Client: The target is the restriction system protein Mrr-like N-terminal domain-containing protein from Verrucomicrobiota.

Its sequence is: MTTLHIDSLVALGAAGDFGLPLDTLLADLRRGRHRSLAQPQCEKALRDLADRSLAAPYESELGVARWRITARGRSALAEEGVG

The starting minibinder is: SEERLRKVRKYMEEFLDHISRYYERNGGFISSVKSEINEFERVVASLSEDDVLELIKVLLEVRRNEGKKLPREVFKALFKIAKERLKRLRAAQ

The two are predicted to dock like this:
């Protein structure tokens, strides 16, 4: 996993099962070490994580598209020594 | 409809629980939840007047019943956003 993948999983994990929409995740990552991150790059990172079953999209009660970490994503963070 | 309003209430209850816990975990600073407040603003911007009134109702219920769990600064920020949306909806009539 790249640092962008790890930082995305950390941000999603901090949001719990409610997760985050794309715009919120992007803002969180830009406040960290990804200040110049573009939305398409963030979207690609999320798709990469979903392809690995480490994060998943879902729709909340009002149909807001959100992302949340999976159990496998939490395990992957533990393997990286991120907790 | 009543089904729609139940969805609005469920979203709001989940969001308030989330933002309150996130605020406290990140040291109790309003700046630590800026992205969540921006999310709320985006959600509210797409809502009808009835939806916004229901959100305000839930916000007031949570504040009244569990004031310790909804930090005052978080309440003020969310309430301002909801009130501004309501004003804009009514001005568009």

Consultant: All structures and binding effects here are computed predictions, which only experiments could confirm.

Client: How does the first mutant, E39R, fare?

Consultant: It comes out behind the starting design in the prediction. Glu39, on the binder's second helix, forms a salt bridge with target Arg66, and with arginine there the complex cannot be modelled with confidence. The likely cause is that an attractive pair becomes two positive charges. The starting design remains the running best.

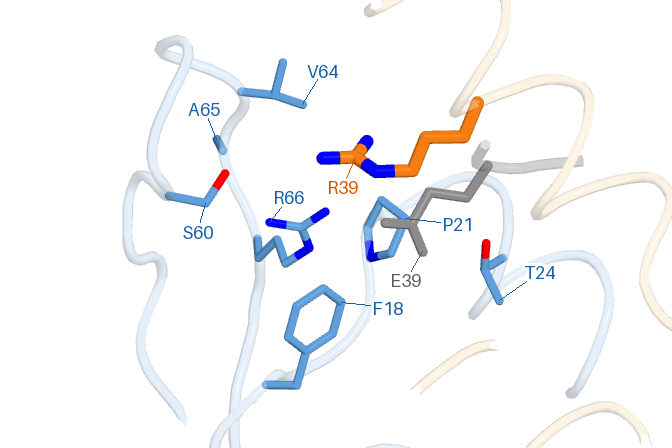
The E39R swap is shown near target Phe18, Val64 and Arg66, with the old side chain gray, the new one orange and target residues blue. Dashes in these pictures mark polar contacts in a single prediction; the text goes by what most predictions agree on, which may be fewer bonds.

Client: What about F79Y?

Consultant: It comes out about level. Position 79, on the binder's fourth helix, makes no lasting contact with the target as either phenylalanine or tyrosine, so the added hydroxyl apparently has no partner there. The swap is not kept.

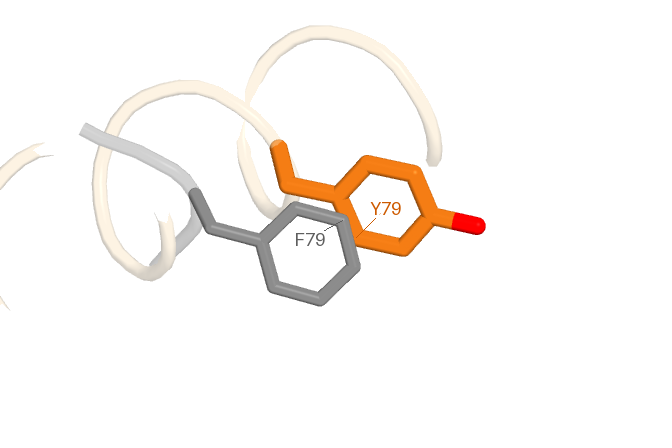
The F79Y swap is shown, with no target residue close enough to draw.

Client: And Y11T, on the first helix?

Consultant: That mutant is far inferior by the score. Binder Tyr11 rests against target Leu62, whereas the threonine version has no reliable placement on the target. Threonine is probably too short to replace the broad surface of an aromatic ring. Tyr11 stays.

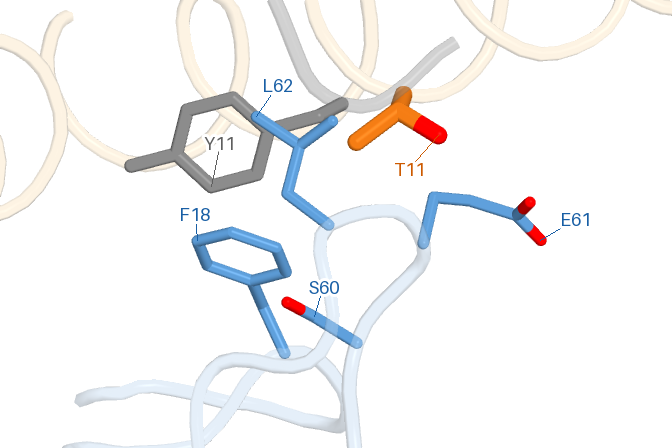
Y11T is laid onto the earlier design's pose, beside target Phe18, Glu61 and Leu62.

Client: What happens with V8M and R42K together?

Consultant: The pair comes out behind in the prediction and is dropped. Binder Val8 just grazes target Leu62, and binder Arg42 forms a salt bridge with target Asp23. The mutant's binding arrangement is uncertain. Lysine keeps the charge but has less reach and fewer hydrogen-bonding options than arginine, while methionine needs more room than valine. Either swap could be responsible.

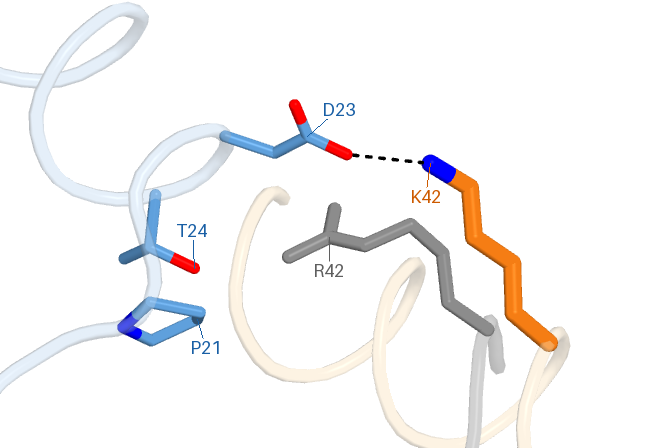
The R42K swap is shown with target Pro21, Asp23 and Thr24.

Client: How about V8R with L47I?

Consultant: By the score this is inferior too, so neither swap is kept. Binder Leu47 lies in a loop with no stable target contact, and the mutant yields no trustworthy complex. A long, charged side chain at binder position 8 may sit poorly beside the target's hydrophobic Leu62, though an effect of the loop swap cannot be excluded.

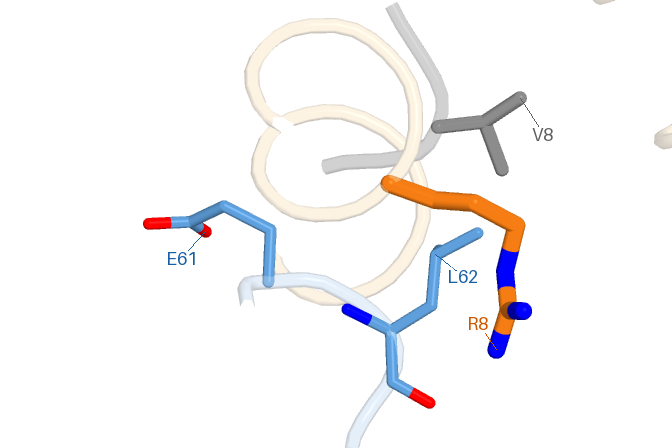
V8R is overlaid on the earlier design's pose, near target Glu61 and Leu62.

Client: What does R4T do?

Consultant: The prediction is essentially unchanged. Arg4, early in the binder's first helix, only brushes target Leu62. Threonine gives up that touch, while binder Tyr11 picks up contact with target Glu61. The arginine seems to contribute little, and the starting design is still the running best.

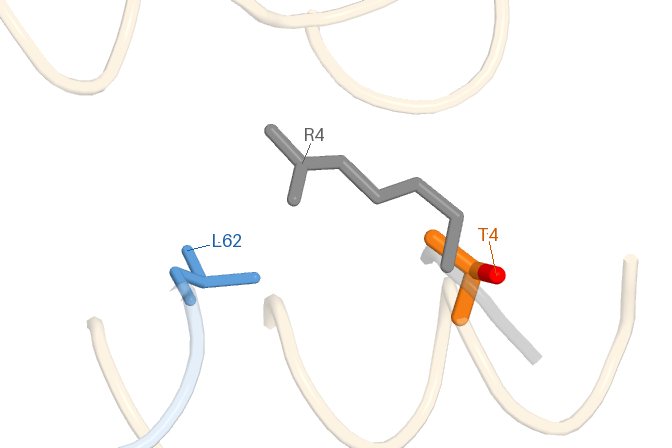
The R4T swap is shown with target Leu62.

Client: And A82L, on the fourth helix?

Consultant: It comes out far ahead in the prediction. Neither alanine nor leucine at this position has a steady contact with the target, but elsewhere binder Tyr22 gains a hydrogen bond to target Arg31, and binder Val43 settles against target Val64. The larger hydrophobic side chain may fill space within the binder and adjust how its helices meet the target, though that is an inference. This mutant becomes the running best.

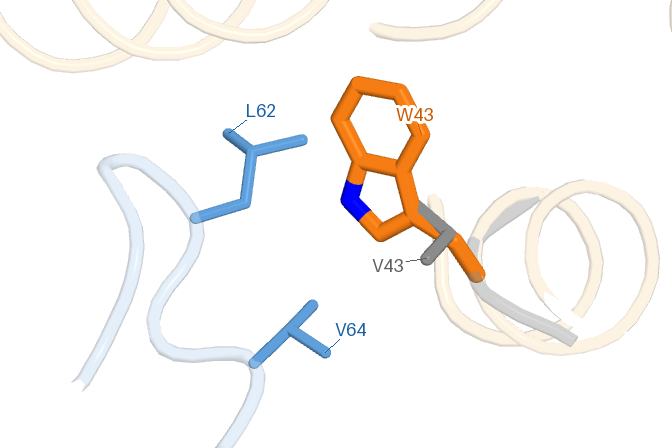
V43W is placed on the earlier design's pose, next to target Leu62 and Val64.

Client: Stepping back, V43W comes just before A82L and is made on the starting design. How does it compare with that design?

Consultant: It comes out behind in the prediction. Val43, on the binder's second helix, lies against target Leu62, and with tryptophan no dependable complex emerges. Both side chains are hydrophobic, so the bulky ring probably does not fit the space. V43W is discarded, and only A82L is carried forward.

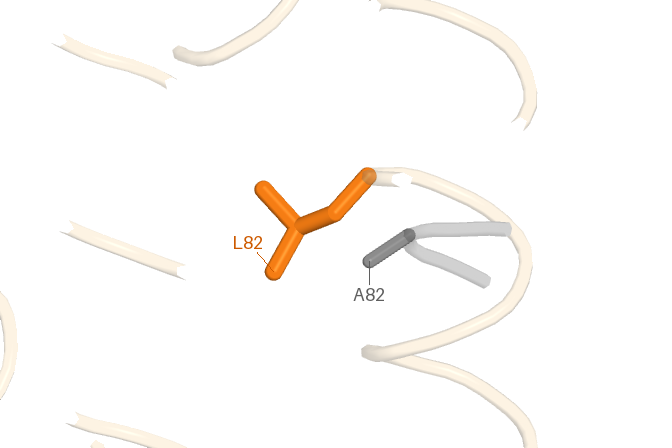
The A82L swap is shown, with no target residue near enough to appear.

Client: Building on A82L, what comes of H18D with Y22H?

Consultant: This mutant is far inferior by the score and is set aside. In the running best, binder His18 leans on target Phe18, while binder Tyr22 covers target Leu20 and Thr24 and hydrogen-bonds to Arg31. The mutant cannot be placed with confidence. Aspartate puts a charge beside an aromatic ring, and histidine offers less reach and surface than tyrosine, but their effects cannot be separated.

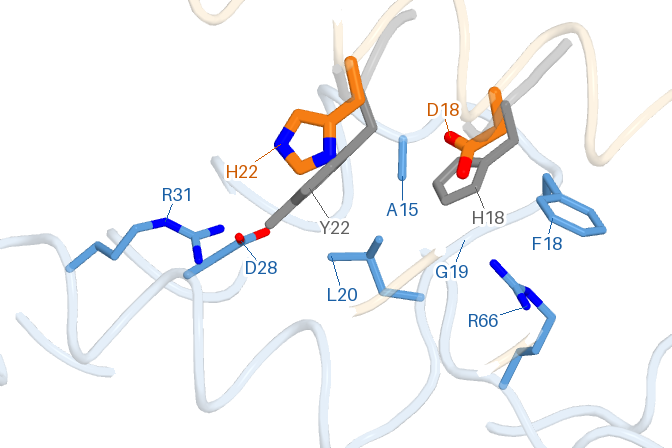
H18D and Y22H are shown with target Phe18, Leu20, Asp28 and Arg31.

Client: What about Y11V with S32Q?

Consultant: They come out far behind in the prediction, leaving the running best as it is. Binder Tyr11 sits against target Leu62, whereas binder Ser32, on the second helix, only skims target Arg31. The mutant's contacts are too uncertain to read. Loss of the ring is the likelier cause, given the result for Y11T alone, although the glutamine may contribute.

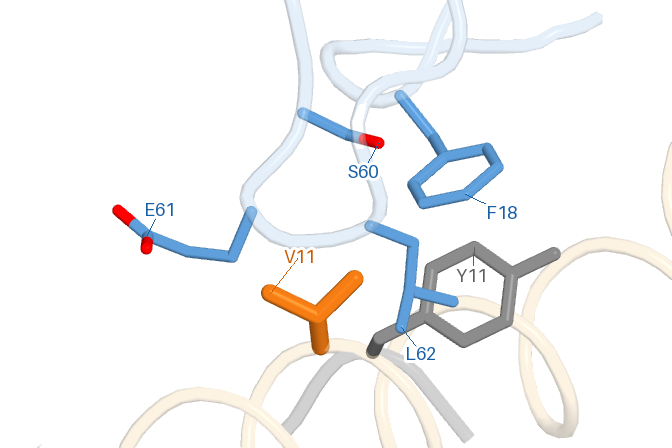
The Y11V swap is shown with target Phe18, Glu61 and Leu62.

Client: How does Y22R do by itself?

Consultant: It is superior by the score and joins A82L in the running best. Binder Arg22 keeps the contact with target Leu20 and adds a salt bridge to target Asp28. It gives up tyrosine's contact with target Thr24 and its hydrogen bond to Arg31, which is now a nearby like charge. Binder Ser35 and Glu36 also lose contacts with target Asp23 and Thr24 respectively, while binder Tyr11 gains one with target Glu61. The new salt bridge plausibly outweighs those costs.

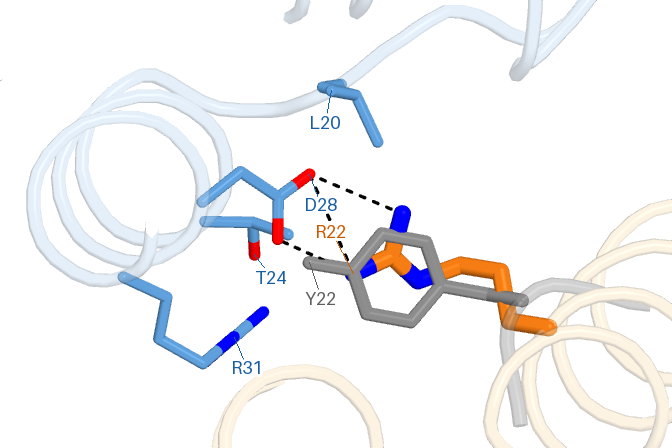
The Y22R swap is shown among target Leu20, Thr24, Asp28 and Arg31.

Client: And R22H at that same position?

Consultant: The prediction puts it far behind, so Arg22 stays. Histidine touches target Thr24 and hydrogen-bonds to Asp28, but loses the salt bridge and the Leu20 contact. Binder Lys7 and Tyr11 also come away from target Glu61. Gains elsewhere, including a hydrogen bond from binder His18 to target Arg66, do not compensate. Tyrosine and arginine both reach target Leu20, which suggests that this nonpolar contact matters alongside charge.

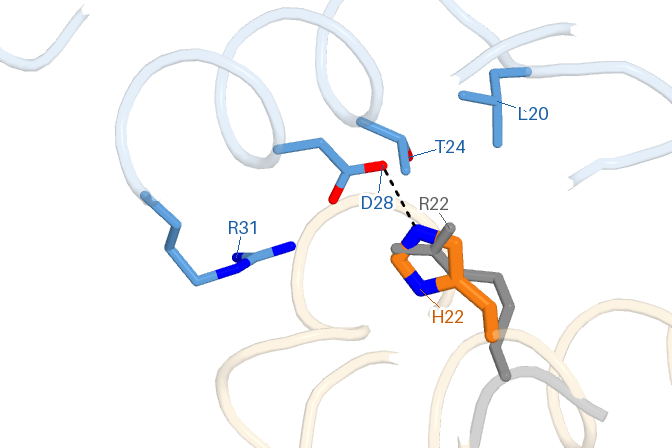
The R22H swap is shown among target Leu20, Thr24, Asp28 and Arg31.

Client: What is the result for Y11E with E14M?

Consultant: It is far inferior by the score, and both swaps are dropped. Binder Glu11 still touches target Glu61 and Leu62, and adds hydrogen bonds to their backbones and to target Ser60, but it loses tyrosine's contact with target Phe18. Binder Met14 lies on Phe18 as Glu14 does, and binder His18 gains contact with target Ala15. The new hydrogen bonds may not repay the loss of the ring and the cost of taking a charge out of water. That fits the other swaps at position 11, though E14M could share the blame.

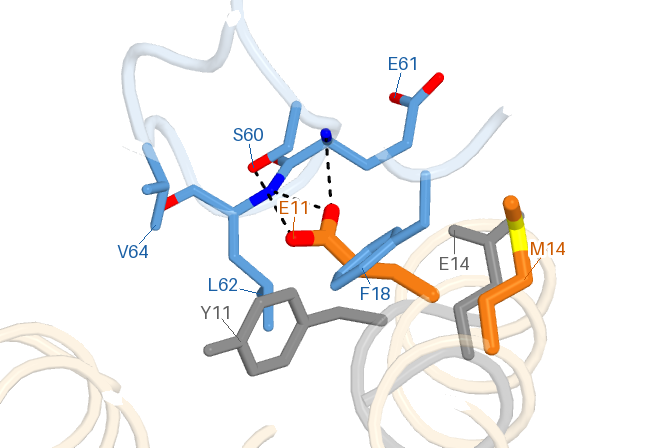
Y11E and E14M are shown with target Phe18, Ser60, Glu61 and Leu62.

Client: How does R42Y turn out?

Consultant: It comes out behind in the prediction. Binder Arg42 pairs with target Asp23, while tyrosine finds no consistent partner, and binder Tyr11 slips off target Glu61. Losing the charge pair is the simplest explanation, and Arg42 is retained.

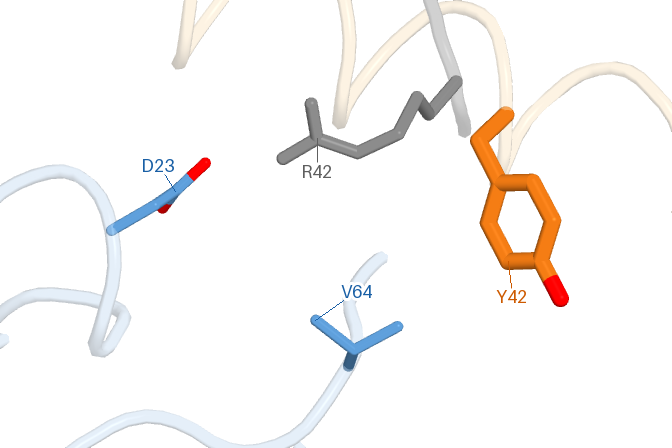
The R42Y swap is shown with target Asp23 and Val64.

Client: What about S35N with N65D?

Consultant: This pair is superior by the score, and both enter the running best. On the binder's second helix, Ser35 rests on target Thr24, whereas Asn35 makes only glancing contact with target Asp23, Thr24 and Ala27. Binder position 65 is in a loop and has no steady target contact before or after. These contacts do not explain the gain, and neither swap can be credited alone.

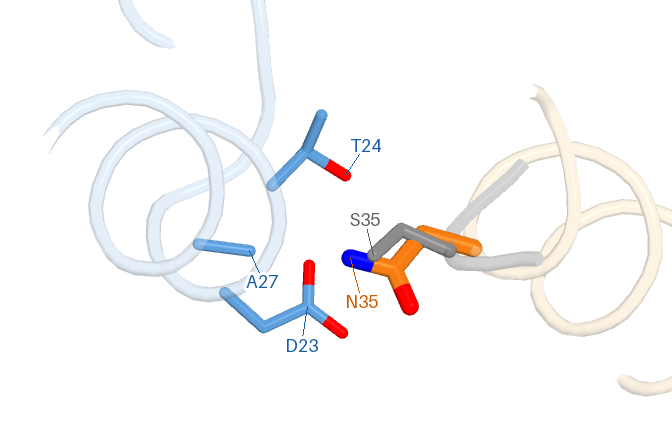
The S35N swap is shown with target Asp23, Thr24 and Ala27.

Client: And R4M with L55A?

Consultant: The mutant comes out ahead in the prediction, and both swaps are kept. Binder Met4 nestles against target Leu62, which arginine hardly reaches, and binder Val8 now closes onto that leucine too. Position 55, on the binder's third helix, has no regular target contact with either side chain. Better hydrophobic cover for Leu62 is a reasonable explanation, consistent with the short, polar threonine bringing no gain at position 4, but L55A may also help indirectly.

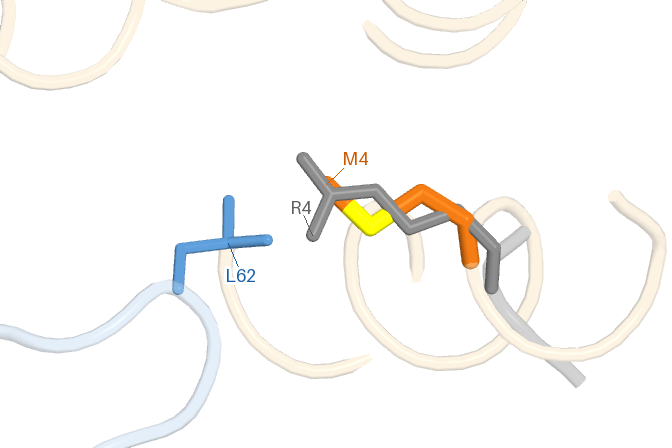
The R4M swap is shown with target Leu62.

Client: Which design is best overall?

Consultant: It is the one carrying R4M, Y22R, S35N, L55A, N65D and A82L. It comes out far ahead of the start in the prediction, and its interface is modelled with confidence.

Its sequence is: SEEMLRKVRKYMEEFLDHISRRYERNGGFISSVKNEINEFERVVASLSEDDVLEAIKVLLEVRRDEGKKLPREVFKALFKILKERLKRLRAAQ

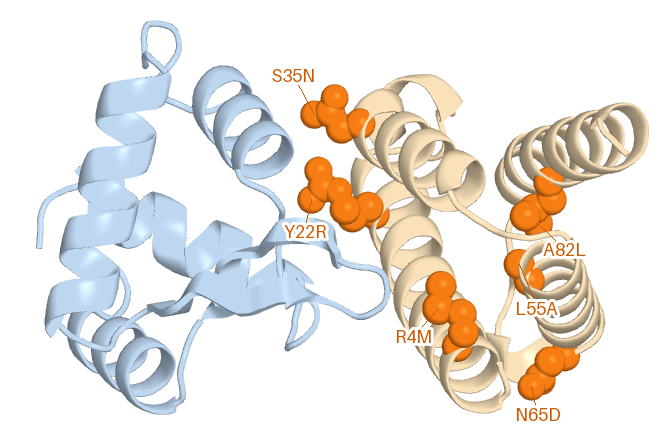
The whole final complex is shown with the target pale blue, the binder pale orange and the side chains that differ from the start as orange spheres.

Client: So what does this target want from a binder?

Consultant: The predictions favor covering two hydrophobic residues in the target's loops. Leu62 is met by binder Met4, Val8, Tyr11 and Val43, and Phe18 by binder Tyr11, Glu14, Phe15 and His18. Tyr11 spans both, and every mutant replacing it falls far behind, so a large aromatic side chain looks preferable there. Position 43 appears to suit a compact hydrophobic residue, and position 8 may too, though its swaps are never isolated.

Around those patches, the predictions favor complementary charges: binder Glu39 with target Arg66, binder Lys10 with target Glu61, and binder Arg22 with target Asp28, where the long side chain also reaches target Leu20. Arginine is also favored at binder position 42, although its salt bridge to target Asp23 is not among the final design's contacts. Leucine is favored at binder position 82, showing that a residue outside the interface can matter greatly.

On the binder, the predictions argue against a positive charge at 39, a bulky ring at 43, tyrosine at 42, histidine at 22, and small or acidic side chains at 11, even when they bring new hydrogen bonds.